# Mutating a minibinder against a DUF177 protein

The target was a DUF177 domain-containing protein from Chloroflexota, possibly a single domain of it.

Target sequence: MTLPRYPLRINVGFLVHQPIGTSHDFTFEFPAVQLSPDFELTQFNGTARISRTPQGLLVEADFSGNLLLECVRCLDEYHQSISANFAELFSFRYRRDAESELFIPEDGHIDLALLARDYLLLEQPIKPICRPECKGLCFYCGVNLNETVCEHQAQPVEE

Starting binder, 88 residues: DALLEFLKRVFSPEELRVIERRYRRYLQGFSEEQAEFAEEILEAYRSMSPEERERIKKALMRALRRNPGNEAIRAVLIFILLIMNALD

The predicted pose of the binder on its target:
Amino acid sequence: MTLPRYPLRINVGFLVHQPIGTSHDFTFEFPAVQLSPDFELTQFNGTARISRTPQGLLVEADFSGNLLLECVRCLDEYHQSISANFAELFSFRYRRDAESELFIPEDGHIDLALLARDYLLLEQPIKPICRPECKGLCFYCGVNLNETVCEHQAQPVEE
Amino acid sequence: DALLEFLKRVFSPEELRVIERRYRRYLQGFSEEQAEFAEEILEAYRSMSPEERERIKKALMRALRRNPGNEAIRAVLIFILLIMNALD
Repeated sequence: MTLPRYPLRINVGFLVHQPIGTSHDFTFEFPAVQLSPDFELTQFNGTARISRTPQGLLVEADFSGNLLLECVRCLDEYHQSISANFAELFSFRYRRDAESELFIPEDGHIDLALLARDYLLLEQPIKPICRPECKGLCFYCGVNLNETVCEHQAQPVEE
Repeated sequence: DALLEFLKRVFSPEELRVIERRYRRYLQGFSEEQAEFAEEILEAYRSMSPEERERIKKALMRALRRNPGNEAIRAVLIFILLIMNALD
């Protein structure tokens, strides 16, 4: 299955001409997306609510997906669920605030991929553990104690 | 290297091993100036209030948005933000 090229690019130009307070929801569901060369998620889903404000379009988004990580205790690969939410304003260029970094493109299409990548990257655990009860590896021989009982389990490792 | 000494002071040996294995490509790409910046801001972060922490993280997120094509700067900023989240 090929990965989508622009999975989070949306046409929001129609909202620019709507009354202030008008909103529209976009939904996303993909078996897999690649948000950067090193950042692929599976079971990707989420929503983005785009609202017309006096300054531009407010994006309120919720994204989630599964990231393949290596458990720090047993070294097995596992799928870690991650999710992020954010609110970001895309300003009108001709009404720009000098402090705004996000602007509505002239073609009316906003691509949320970089925002999603940044916010989701930050939800990665610094210490990934496949499950709370993970037994890890034997200190002496390195076998995976979740799958095997080794002779070293018969001798307690004290304080 | 001031950044490595900071990390050793703050994180357990197990956590340091994770940081080195998973984030080594970020650390290897840091200039000496970038490593000093990272250490200084992370040290200051430890004593910041929750409100100050939120403000600095928002400022770093804005810096990411200002640098959409600069992979080196983005790597430094993402690493700093990841460590900040771990310190919370």

Binder helix 2 lay along the target's loop from Gln124 to Pro128, with its Ile19 and Tyr23 against target Ile126. Helices 4 and 5 covered the target's helical residues from Leu114 to Leu122, where binder Met61, Leu81 and Leu82 met target Leu122. Salt bridges reached target Asp38, Glu88, Glu101, Asp118 and Lys127.

All structures and outcomes here were computed, not measured in a laboratory.

## 1. I19Y/L64V/R66H

With I19Y/L64V/R66H, the binder was expected to bind far less tightly than the starting design. Tyr19 still met target Ile126, but the shorter Val64 only grazed target Asp118. His66 rested on target Ser100, giving up arginine's salt bridge to target Glu101. Either loss may have contributed.

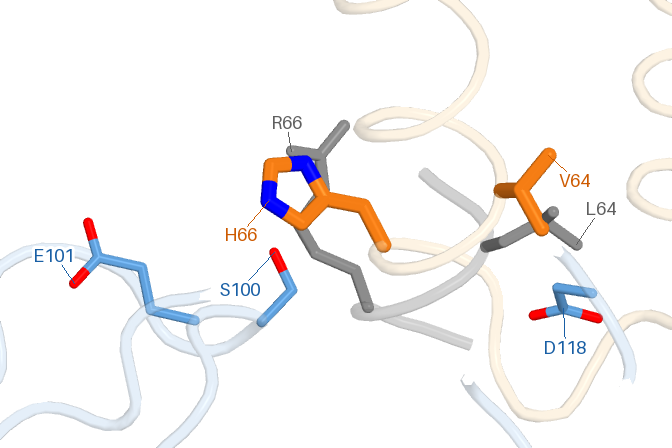
R66H and L64V near target Ser100, Glu101 and Asp118, with old side chains gray, new ones orange and target residues blue. Here and below, any dashes link polar atoms that lie close in one sampled model; the discussion ignores those that don't recur across predictions.

## 2. R62P/L82Y

R62P/L82Y had essentially no predicted effect on binding, so the starting design remained the current lead. Pro62 lost arginine's contact with target Glu101. Tyr82 kept target Leu122 and added hydrogen bonds to the target backbone at Gln124 and Pro125. Gains and losses may have cancelled.

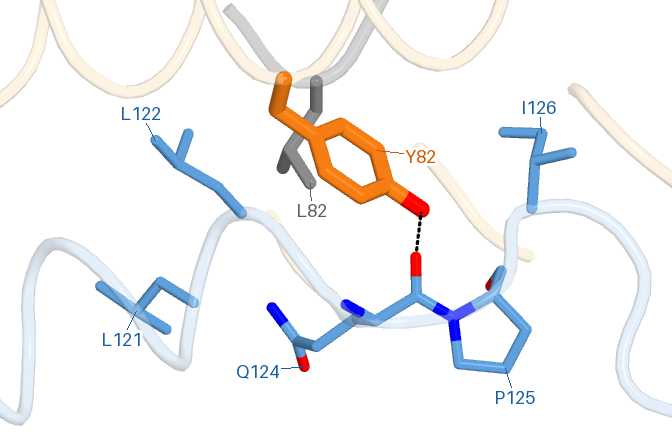
L82Y beside target Leu122, Gln124, Pro125 and Ile126.

## 3. M61W/I78D

Predicted affinity following M61W/I78D fell sharply, and no reliable pose emerged. Met61 had lain against target Tyr119 and Leu122, and Ile78 against target Leu121. Tryptophan may have been too bulky, and aspartate would put a charge against a hydrophobic surface.

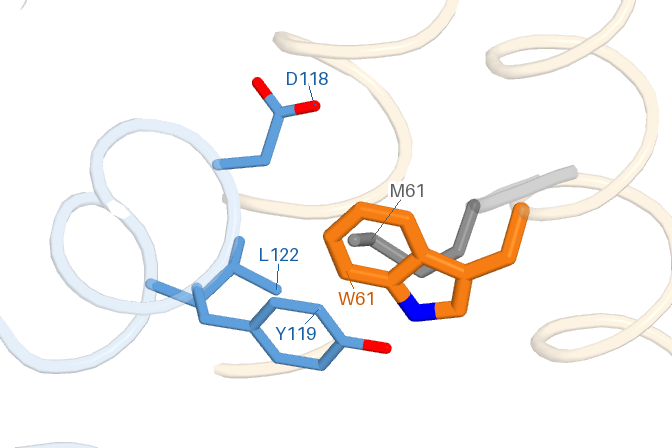
M61W beside target Asp118, Tyr119 and Leu122.

## 4. R22Q/Y23F

With R22Q/Y23F, the binder was expected to bind more tightly, and this variant became the current lead. Gln22 only brushed the target's Gln124 and Pro125, where arginine had made hydrogen bonds. Phe23 kept target Ile126 and added Gln124, while binder Val18 gained target Ile126 and Pro128. Closer nonpolar packing on this loop may have outweighed the lost bonds.

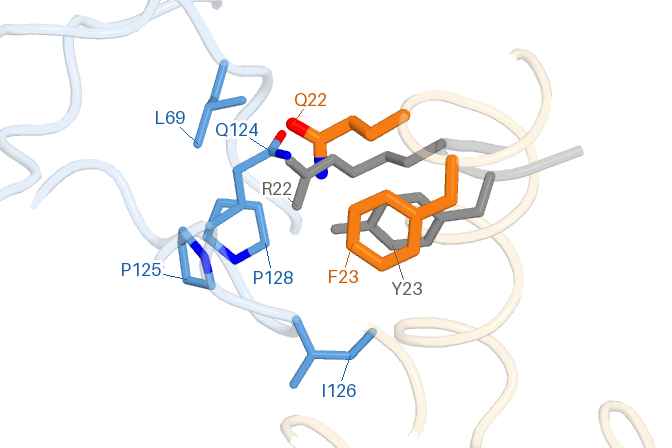
R22Q and Y23F near target Leu69, Gln124, Pro125, Ile126 and Pro128.

## 5. L82V/N85K

L82V/N85K was predicted to be unfavorable for binding. Val82 kept target Leu122 and also touched Ile126. Lys85 exchanged asparagine's hydrogen bond to the target's Leu122 backbone for a salt bridge with target Glu123, and binder Glu14 lost its bridge to target Lys127. The new charge pair apparently did not compensate.

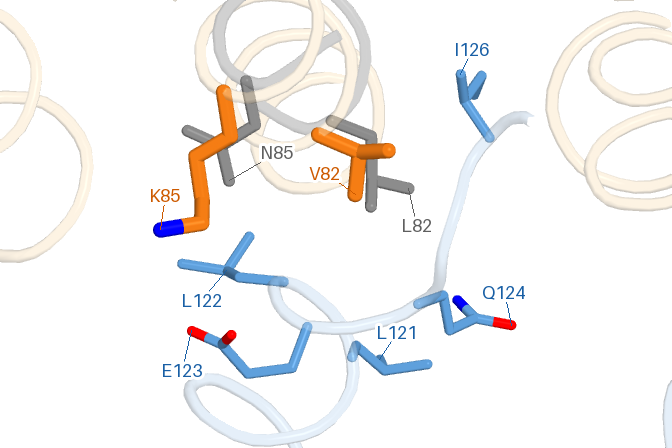
L82V and N85K near target Leu122, Glu123 and Ile126.

## 6. R25S/Y26F/P68R

Modelled affinity following R25S/Y26F/P68R dropped steeply against the current lead. Ser25 reduced the salt bridge with target Asp38 to a hydrogen bond. Phe26 settled on target Leu121, which tyrosine had only skimmed, and Arg68 gained a bridge to target Glu88. Lost charge pairs, including binder Glu14 with target Lys127, may have mattered more.

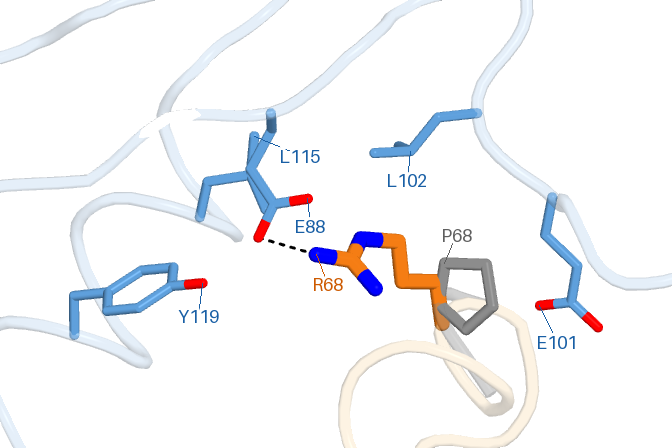
P68R near target Glu88, Leu102 and Leu115, with the old binder laid onto the new pose.

## 7. E15L/R65G

With E15L/R65G, the binder was expected to bind much less tightly, and its placement became uncertain. Glu15 had touched target Ile126 and Lys127, while Arg65 had paired with target Glu88 and lain against Glu101 and Leu102. Glycine offers no side chain for those contacts and tends to destabilize helices.

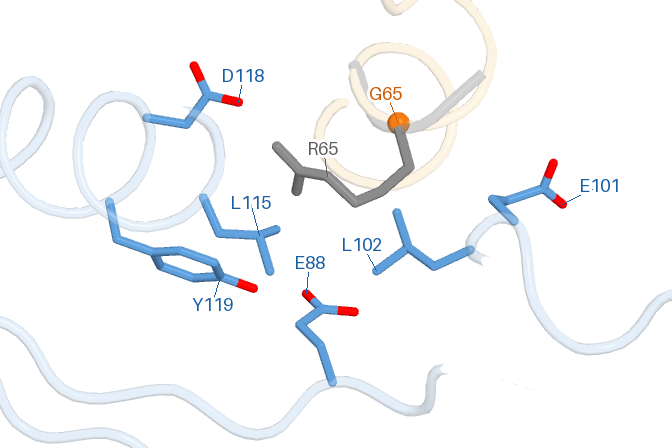
R65G near target Glu88, Glu101 and Leu102, with the variant laid onto the earlier design's pose.

## 8. N70S/A72N/L82V

N70S/A72N/L82V was strongly unfavorable for predicted binding. Binder positions 70 and 72 made no steady target contact before or after, and Val82 still met target Leu122. However, the pose shifted, separating binder Met61 from target Tyr119 and binder Glu14 from target Lys127. The mutated residues' own contacts did not explain the shift.

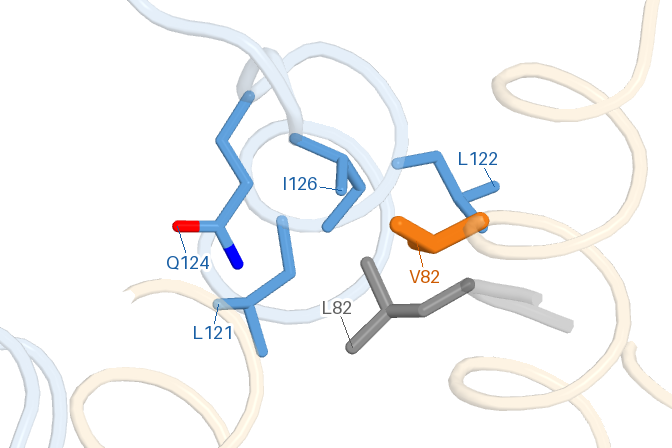
L82V among target Leu121, Leu122, Gln124 and Ile126.

## 9. E71K/L82A/A86Q

Computed affinity following E71K/L82A/A86Q decreased greatly, with no dependable pose. Leu82 had covered target Leu122 and Ala86 target Ile126, so shrinking one and making the other larger and polar may have spoiled the fit. Lys71 would also bring a like charge near target Arg117, which glutamate had lightly touched.

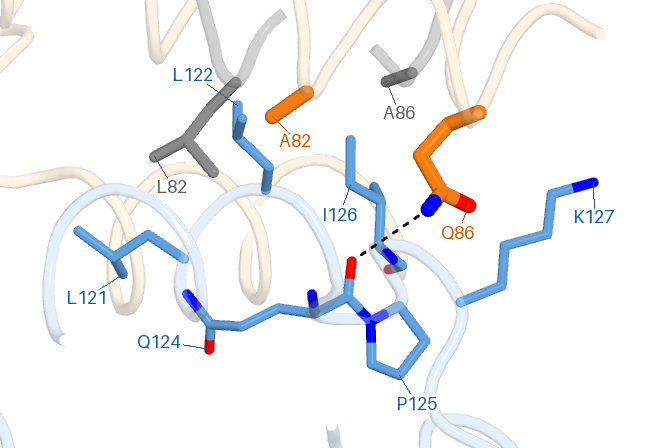
A86Q and L82A near target Leu122 and Ile126.

## 10. I19F/L81R

With I19F/L81R, the binder was expected to bind far more weakly and could not be placed with confidence. Ile19 had rested on target Ile126, and Leu81 on target Leu122. An aromatic ring may have fitted the first site poorly, and burying arginine at the second would probably be costly.

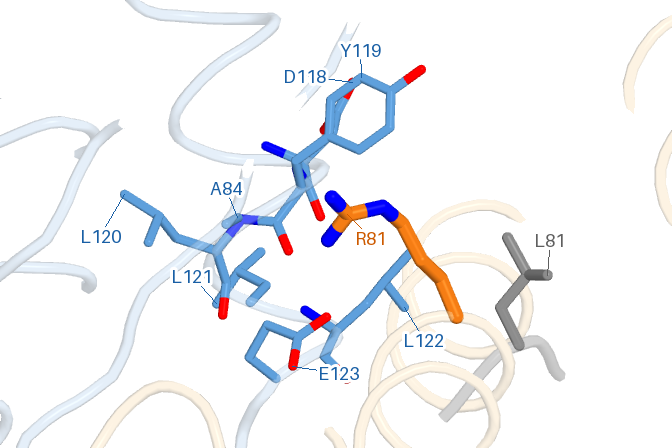
L81R near target Tyr119, Leu121 and Leu122, with the variant laid onto the earlier design's pose.

## 11. Y26F/I56V/R62Q

Y26F/I56V/R62Q was predicted to be very unfavorable. Phe26 again met target Leu121, position 56 stayed off the interface, and Gln62 lost a faint contact with target Glu101. Binder Asn85 also lost its hydrogen bond to the target's Leu122 backbone. These modest changes did not readily explain so large a drop.

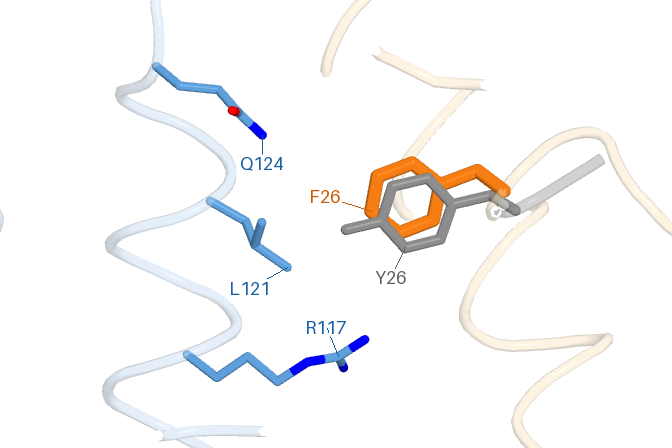
Y26F beside target Arg117, Leu121 and Gln124.

## 12. D1S/V18S/R21K

Predicted affinity following D1S/V18S/R21K increased, making this variant the current lead. Ser18 traded valine's packing on target Val72, Ile126 and Pro128 for a hydrogen bond to the Ile126 backbone, and binder Gln22 gained one to the target's Pro125 backbone. Lys21 preserved the salt bridge with target Glu70, while position 1 stayed off the interface. Satisfying the loop's backbone plausibly helped, though no mutation was tested alone.

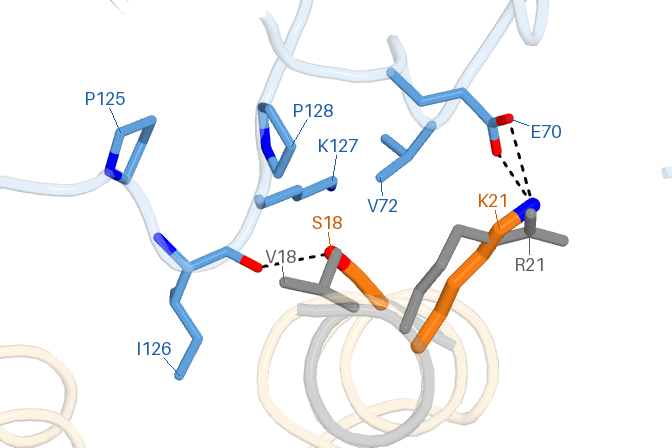
V18S and R21K near target Glu70, Val72, Pro125 and Ile126.

## 13. I56V/P68R

With I56V/P68R, the binder was expected to bind less tightly than the current lead. Position 56 again made no steady contact. Pro68 had grazed target Leu114, whereas Arg68 hydrogen-bonded to the target's Glu101 backbone. Despite that gain, removing proline may have loosened the binder's loop between helices 4 and 5.

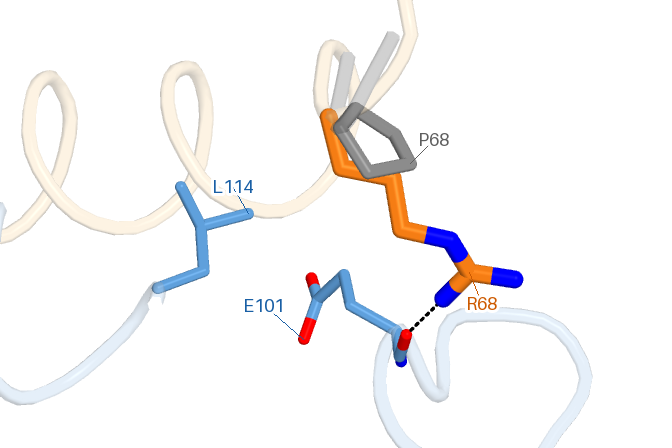
P68R near target Glu101 and Leu114.

## 14. R66K/L82V

R66K/L82V was unfavorable for modelled binding. Lys66 still touched target Glu101 but lost the salt bridge, perhaps lacking arginine's reach. Val82 stayed on target Leu122, and binder Glu71 lost its bridge to target Arg117. Valine suits helices less well than leucine, which may have contributed.

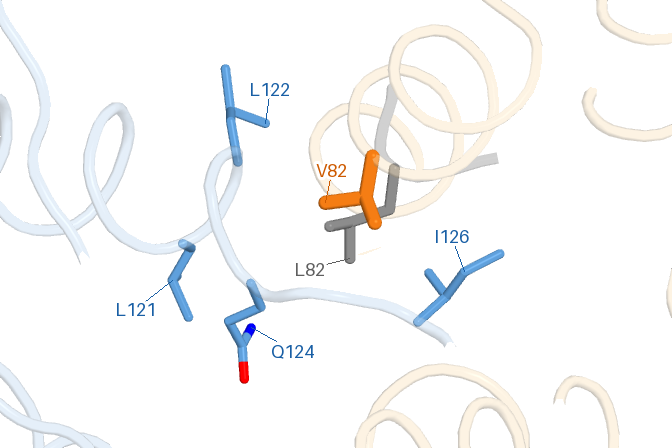
L82V beside target Leu121, Leu122, Gln124 and Ile126.

## 15. R25S/P68R/N85K

Computed affinity following R25S/P68R/N85K declined. Ser25 lost contact with target Asp38, while Arg68 lay against target Leu114. Lys85 again replaced the hydrogen bond to the target's Leu122 backbone with a bridge to Glu123. Each mutation had appeared in an earlier variant predicted to be weaker, but their effects could not be separated.

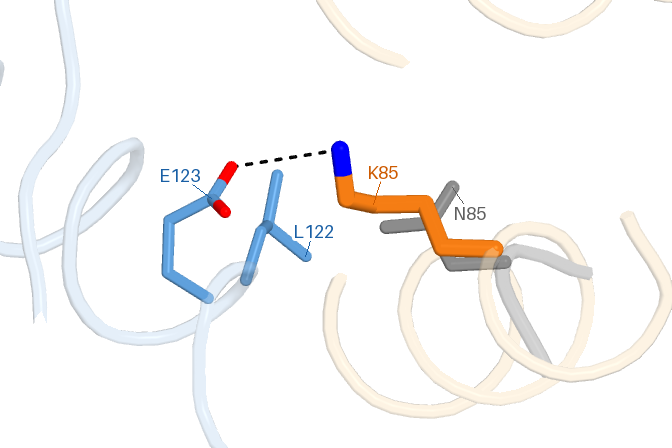
N85K beside target Leu122 and Glu123.

## 16. R74M/L82V

With R74M/L82V, the binder was expected to bind much more weakly. Arg74 had touched target Leu114 and paired with Asp118, despite the like charge of target Arg117 nearby. Met74 only lay against that arginine, and Val82 kept target Leu122. Binder Arg66 also lost its bridge to target Glu101. The charge pairs were probably worth more than relieving the repulsion.

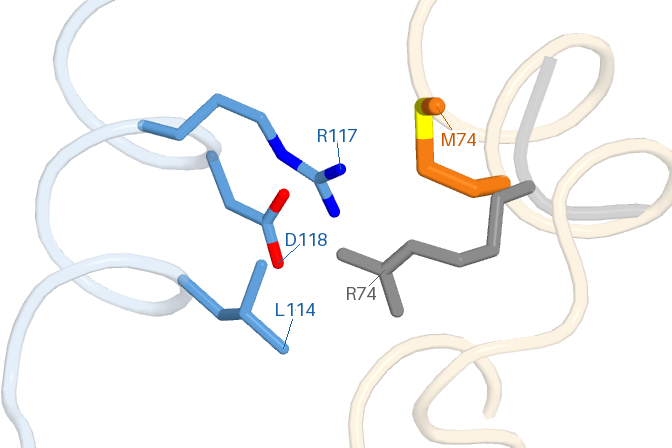
R74M near target Leu114, Arg117 and Asp118.

## 17. I19A/Q22P/R62N

I19A/Q22P/R62N was predicted to be highly unfavorable and gave no trustworthy pose. Alanine would cover less of target Ile126 than Ile19 had. Proline could not reproduce Gln22's hydrogen bond to the target's Pro125 backbone and might kink helix 2. Arg62 had only brushed target Glu99 and Glu101.

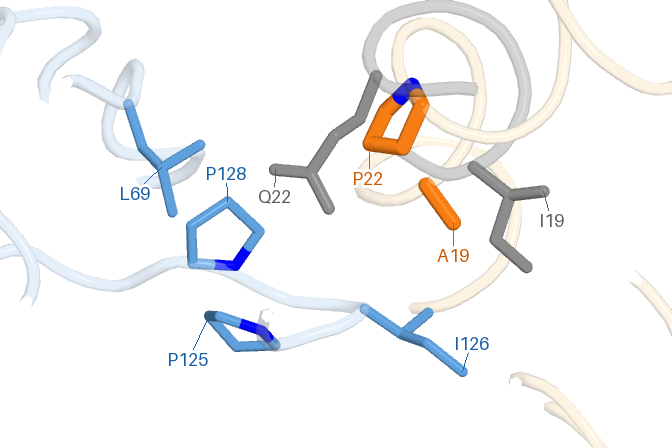
Q22P and I19A near target Pro125, Ile126 and Pro128.

## 18. E14L/R25E

Modelled affinity following E14L/R25E decreased. Leu14 lost glutamate's salt bridge to target Lys127 and only grazed target Val72. Glu25 turned the attraction to target Asp38 into a meeting of like charges. Both changes probably worsened the charge match.

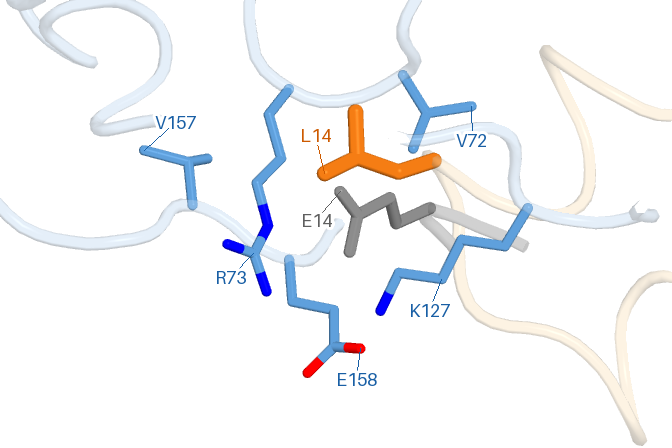
E14L near target Val72, Arg73 and Lys127.

## The final design and what the target wants

The best design overall was variant 12, carrying D1S/V18S/R21K/R22Q/Y23F. It had a confidently modelled interface and was predicted to bind far more tightly than the start.

Final sequence: SALLEFLKRVFSPEELRSIEKQFRRYLQGFSEEQAEFAEEILEAYRSMSPEERERIKKALMRALRRNPGNEAIRAVLIFILLIMNALD

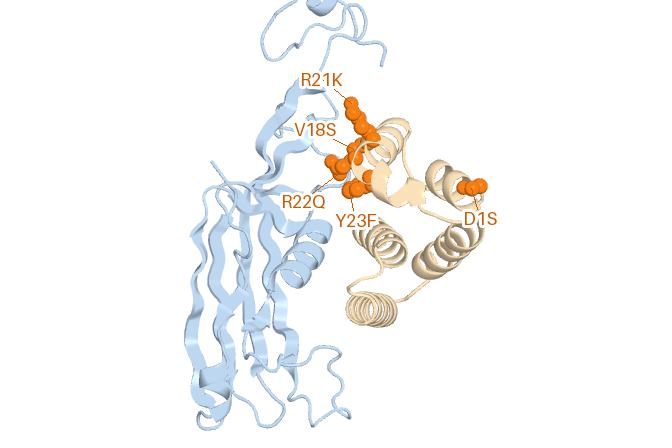
The whole final complex, with the target pale blue, the binder pale orange and side chains that differ from the start as orange spheres.

Mutations always came in groups, so preferences at single positions remain inferences. The predictions favored hydrophobic cover in two places: binder Ile19, Phe23 and Ala86 on target Ile126, and binder Met61, Leu81 and Leu82 on target Leu122. They also favored compact polar side chains facing the target's backbone, with binder Ser18 bonded to Ile126, Gln22 to Pro125 and Asn85 to Leu122.

Around this core, they favored matched charges. Binder Lys21, Arg25, Arg65, Arg66 and Arg74 paired with target Glu70, Asp38, Glu88, Glu101 and Asp118, respectively, and binder Glu14 and Glu71 with target Lys127 and Arg117.

The predictions argued against breaking these pairs, placing charges at binder positions 78 or 81, resizing its Ile19, or shrinking its Leu82, although tyrosine at 82 was tolerated. Every variant containing Y26F, P68R or N85K was also predicted to bind more weakly, despite the new contacts those side chains made.